Interviewer: An arginine stands on a helix at this site on a nitrogen fixation protein from Pelagibaculum spongiae, and a 70-residue minibinder lies against it.

The target is: MKANKVKIAISSLNGQIVTGQPGRCPKFIVFTVENRKIMSEKIIELTEDQLLSVAEQDQPHPLDGVSVLIASGVGEGFVAKMAKREIKALATSLTGPRIAAQCYLSDTLPLKAARKSKSK

The starting binder is: DNSRKLLYAVSMLWEKMDGEGIFQKFLDGELPFDEKKLKKLFIKYSGKYDDKMFKMFVKIVRADIKADQQ

How do they meet?

Designer: That arginine, the target's Arg24, pairs with the binder's Glu15, Asp18 and Asp64. Binder helix 1 covers target Leu13 and Pro26, while helix 4 runs from Glu48 toward Gly75. All structures and binding outcomes here are computed, not measured. Each design is compared with the parent sequence, the best so far.

Interviewer: Do D18A, F23G, L27I and D64E together damage the interface?

Designer: Yes, predicted binding suffers greatly, and the parent stays. No reliable pose emerges. Binder Asp18 and Asp64 both pair with target Arg24 in the parent, so removing one acid and lengthening the other may be costly. Glycine could also loosen helix 2.

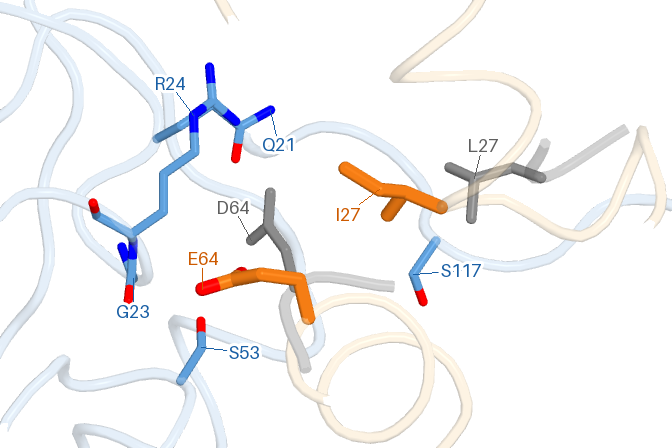
D64E and L27I overlaid on the parent's pose near target Gln21, Arg24 and Ser117, with old side chains gray, new ones orange and target residues blue. The close-ups each come from a single predicted structure, whose polar contacts are dashed; the text counts only contacts that most of the models share.

Interviewer: Is the binder worse after V58A, K59R and A67M, all in helix 4?

Designer: No, it is predicted to bind better and becomes the parent. Binder Met67 keeps alanine's contact with target Ser53 and also reaches Phe78 and Lys81. Arg59 retains lysine's salt bridges to target Glu48 and Asp49, Ala58 makes no lasting contact, and Met12 loses target Leu13. Methionine's greasy reach is a plausible cause, though no swap is isolated.

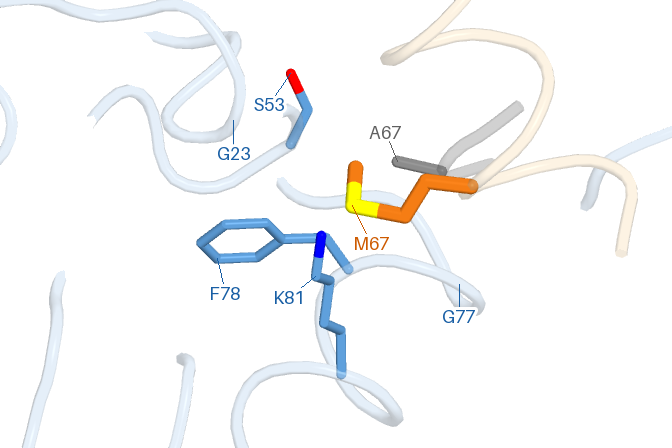
A67M beside target Ser53, Phe78 and Lys81.

Interviewer: Is binding preserved, improved or reduced by E20D in helix 1?

Designer: Preserved, in the prediction, so the parent stands. The swap shortens an acid, and neither version holds a contact with the target.

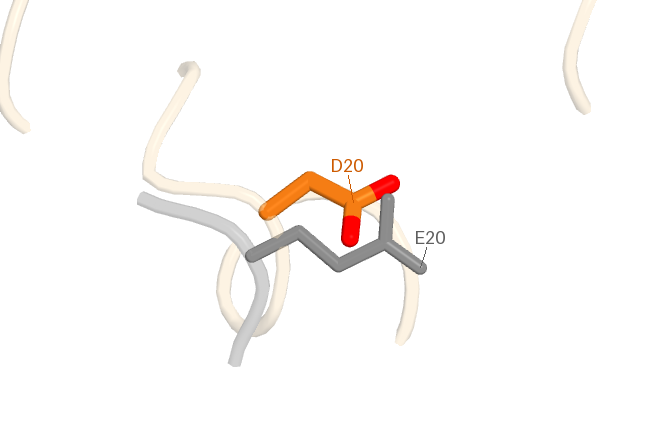
E20D, with no target residue close enough to draw.

Interviewer: Does W14M, also in helix 1, harm the interface?

Designer: No, it likely benefits predicted binding and is carried forward. Both the bulky ring and the flexible methionine lie against target Arg24. Binder Asp18 loses its hydrogen bond to target Gln21, and Asp64 its contact with Ser53, so the contacts don't explain the gain.

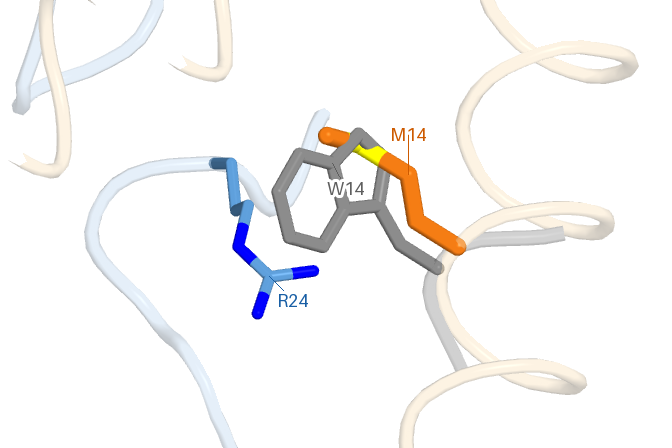
W14M next to target Arg24.

Interviewer: Does S11M, a turn earlier, make a worse binder?

Designer: No, modelled binding is about the same, and the swap isn't kept. Serine touches target Pro26, while methionine covers Leu13 too, as does binder Met12 now. That extra nonpolar contact brings no clear benefit here.

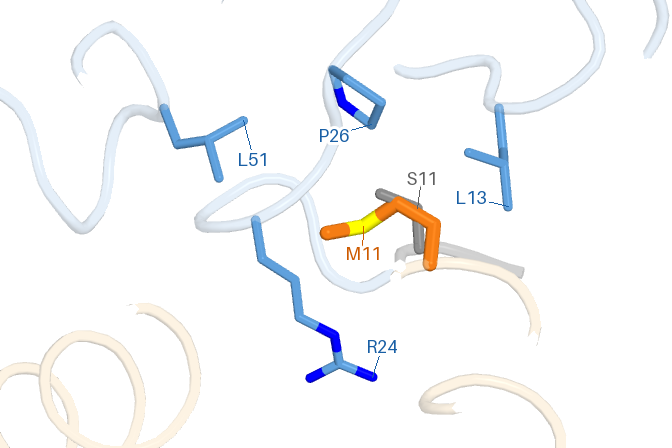
S11M near target Leu13 and Pro26.

Interviewer: What happens to binding when S3E, S11M, L13I and E20D come together?

Designer: The prediction improves, and all four enter the parent. Binder Met11 extends from target Pro26 to Leu13 and Arg24, Met12 regains Leu13, and Ile60 picks up Glu48. Binder positions 3, 13 and 20 have no lasting contacts before or after. Since S11M and E20D are each neutral alone, the gain may come from the other swaps or the combination.

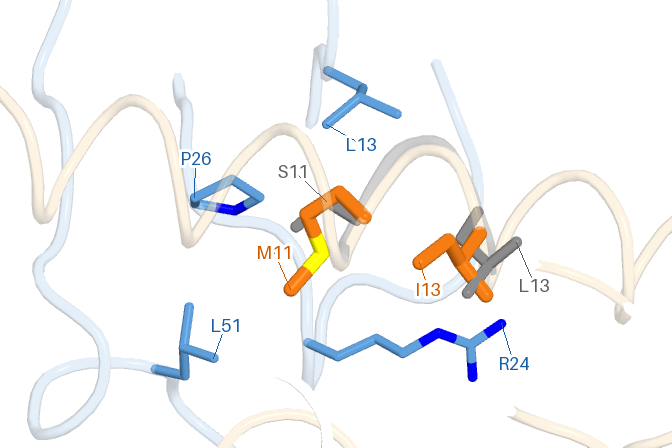
S11M and L13I, with target Leu13, Arg24 and Pro26.

Interviewer: Does G19V, late in helix 1, damage the interface?

Designer: No, predicted binding holds, and the parent keeps glycine. Neither residue engages the target steadily, so the branched side chain apparently adds nothing there.

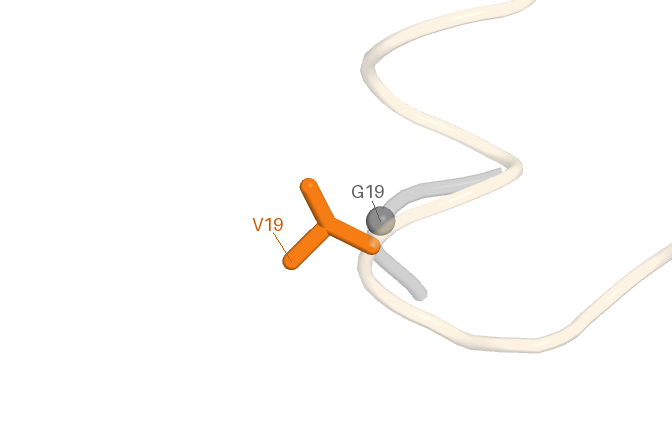
G19V, with no target residue within drawing range.

Interviewer: Is the binder weaker with D68E, near the end of helix 4?

Designer: No, it is expected to bind better, and the swap stays. Aspartate only grazes target Gly75, Gly77 and Phe78. Binder Glu68 rests against both glycines and hydrogen-bonds to the backbone of Gly77 and Phe78, while its own backbone bonds to Ser117. The extra carbon probably lets the carboxylate reach the amide groups exposed at the start of that target helix.

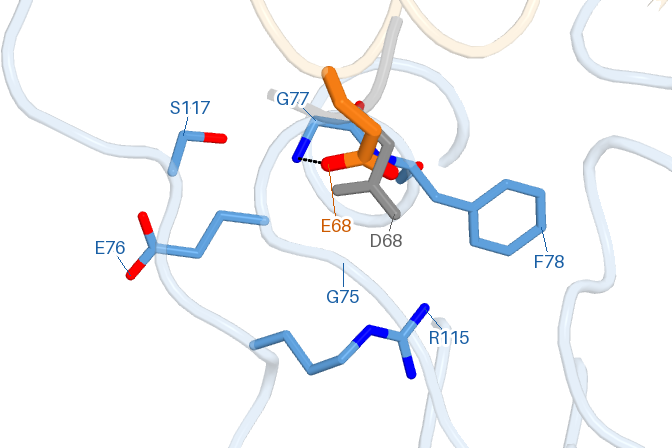
D68E beside target Gly75, Gly77, Phe78 and Ser117.

Interviewer: Do R4T, Y8I and M67F preserve, improve or reduce binding?

Designer: They reduce it sharply in the prediction and are dropped. Binder Thr4 loses arginine's salt bridge to target Glu45. Ile8 loses tyrosine's hydrogen bond to that acid and only brushes Leu13 and Pro26. Phe67 keeps target Ser53, Phe78 and Lys81, trading Gly77 for Leu52. New hydrogen bonds elsewhere don't compensate, and I suspect the loosened helix 1, though the swaps aren't separated.

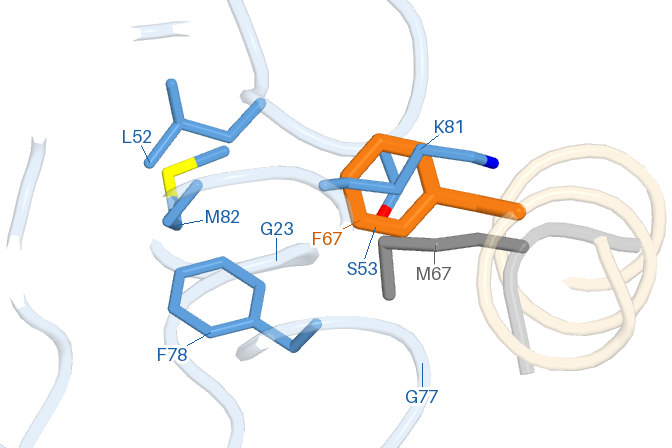
M67F among target Leu52, Ser53, Phe78 and Lys81.

Interviewer: Does D28T in helix 2 hurt the interface?

Designer: No, computed binding holds, and the parent is unchanged. Binder Asp28 merely skims target Lys118, so its charge probably contributes little. Threonine makes no lasting contact, and binder Glu15 slips off target Leu13.

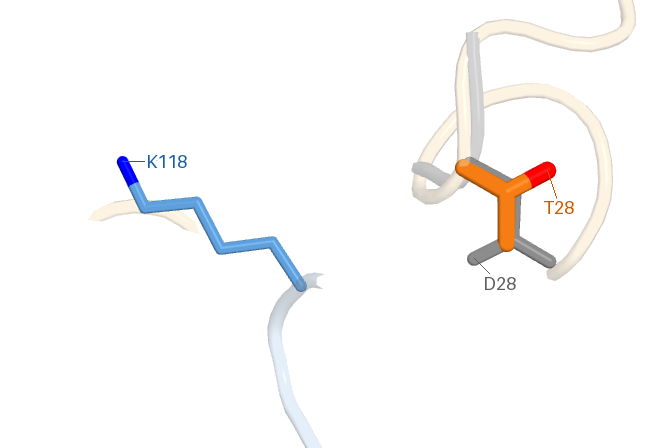
D28T near target Lys118.

Interviewer: Is it a poorer binder after L7F in helix 1?

Designer: No, it is predicted to bind about equally, so leucine stays. The ring keeps target Pro26, Thr47 and Glu48 and adds Leu51. However, binder Arg4, Tyr8 and Met56 each lose some packing, which may offset that.

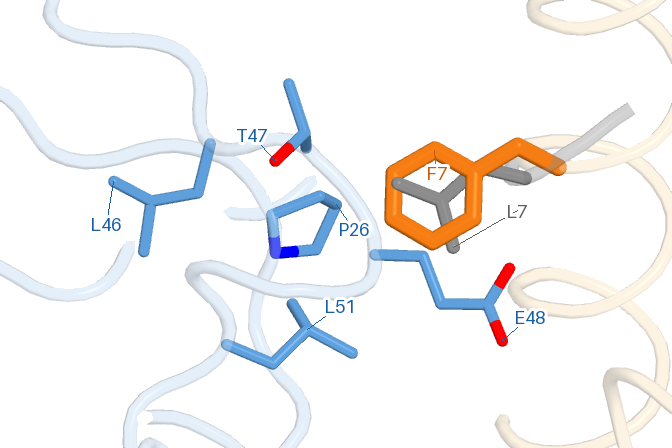
L7F against target Pro26, Thr47, Glu48 and Leu51.

Interviewer: How does binding fare with E15M, further along that helix?

Designer: It is preserved in the model, and the swap is left out. Both side chains lean on target Leu13. Glutamate no longer pairs with Arg24 in this parent, so its carbon stem may serve as well as methionine.

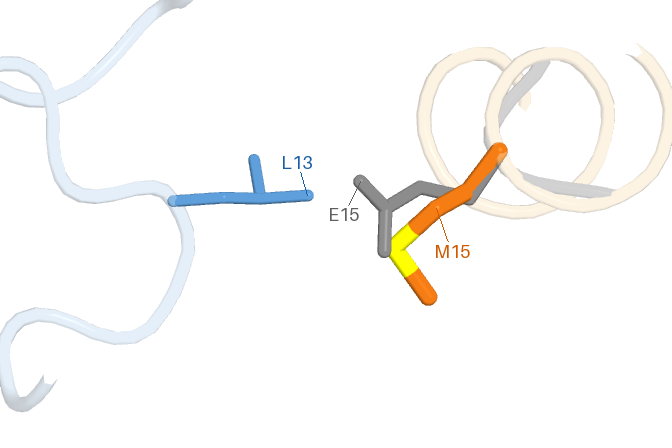
E15M beside target Leu13.

Interviewer: Does M56R in helix 4 damage the interface?

Designer: No, predicted binding stays level, and the parent remains. Arginine keeps methionine's packing on target Glu48 and adds a salt bridge, while binder Met67 loses target Gly77. Binder Arg59 already pairs with Glu48, perhaps leaving little for a second positive charge to gain.

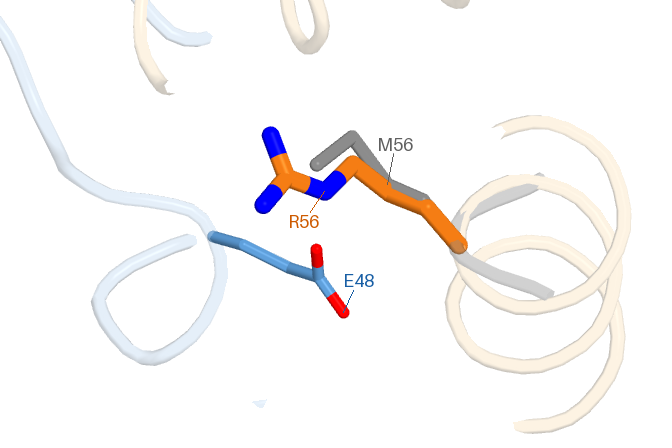
M56R next to target Glu48.

Interviewer: Is the binder worse with R4N, L27Y, I60D and D64Y?

Designer: Yes, far worse by prediction, so none is kept. With no trustworthy pose, I can only reason from the parent. The swaps remove the charges that binder Arg4 and Asp64 pair with target Glu45 and Arg24. They also put an acid where Ile60 meets target Leu51 and the acidic Glu48. Binder Leu27 only grazes target Lys118.

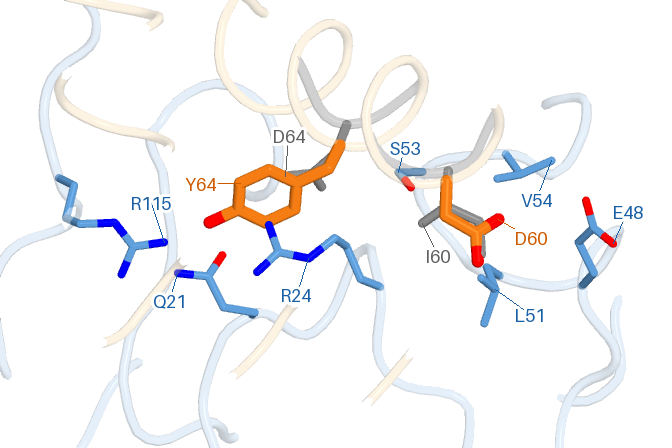
I60D and D64Y overlaid on the parent's pose near target Arg24, Glu48 and Leu51.

Interviewer: Is binding preserved, improved or reduced with R4Y, M14E, D28E and D64W?

Designer: Greatly reduced, the model suggests, and the parent stands. The pose is uncertain. Aromatic rings cannot reproduce the salt bridges of binder Arg4 and Asp64, a likelier cause than the swaps at Met14 and Asp28, which hardly meet the target.

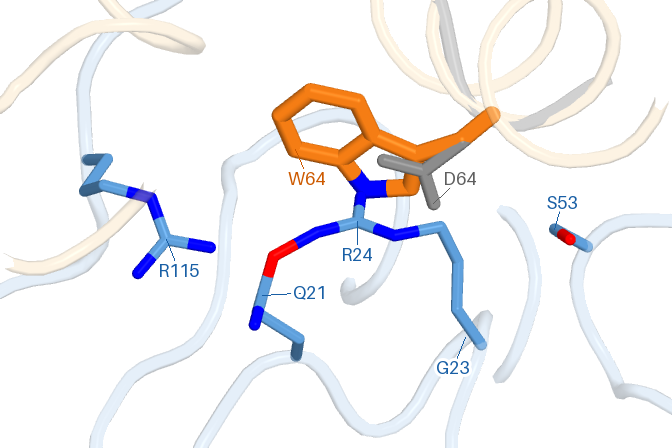
D64W near target Gln21, Arg24 and Ser53.

Interviewer: Do M14W, I60W, D64Q and E68K damage the interface?

Designer: Yes, predicted binding suffers severely, with no dependable pose, and they are discarded. Binder Gln64 lacks the charge to pair with target Arg24, and Lys68 cannot accept glutamate's hydrogen bonds. Trp60 may crowd target Leu51, and Trp14 undoes an earlier gain. Any of these could contribute.

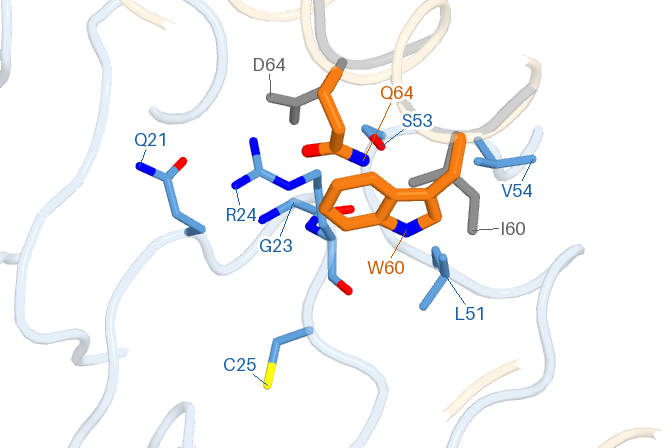
I60W and D64Q overlaid on the parent's pose near target Arg24, Leu51 and Ser53.

Interviewer: Which design is best overall?

Designer: The parent that gains D68E. It carries S3E, S11M, L13I, W14M, E20D, V58A, K59R, A67M and D68E, and is predicted to bind far better than the start, with a confidently modelled interface.

Its sequence is: DNERKLLYAVMMIMEKMDGDGIFQKFLDGELPFDEKKLKKLFIKYSGKYDDKMFKMFARIVRADIKMEQQ

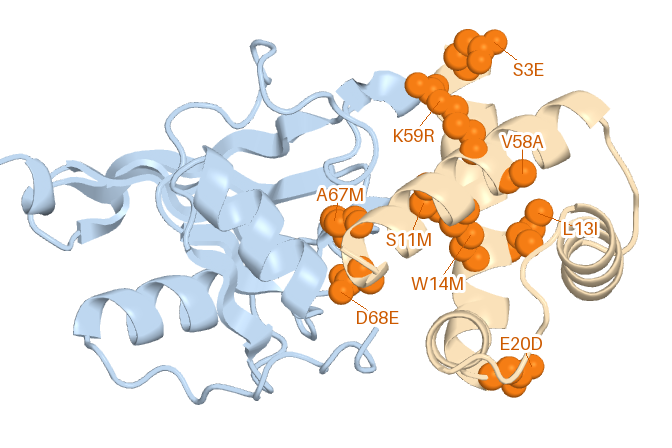
The whole final complex, with the target pale blue, the binder pale orange and side chains that differ from the start as orange spheres.

Interviewer: What does this target want from a binder?

Designer: The predictions favor acids at binder positions 18 and 64 for target Arg24, Arg4 and Tyr8 for Glu45, and a positive residue at 59 for Glu48 and Asp49. Nonpolar side chains at binder 7, 11, 12 and 60 cover target Leu13, Pro26 and Leu51, and Met67 reaches Phe78. The gains traceable to single swaps are methionine over tryptophan at 14, and glutamate at 68, long enough to meet the target's backbone at Gly77 and Phe78.

Extra bulk at binder 7 or charge at 56 offers no clear predicted gain. The predictions argue against stripping away the charged pairs or putting an acid or a large ring at 60. Every design replacing Arg4 or Asp64 fares far worse, though always alongside other swaps.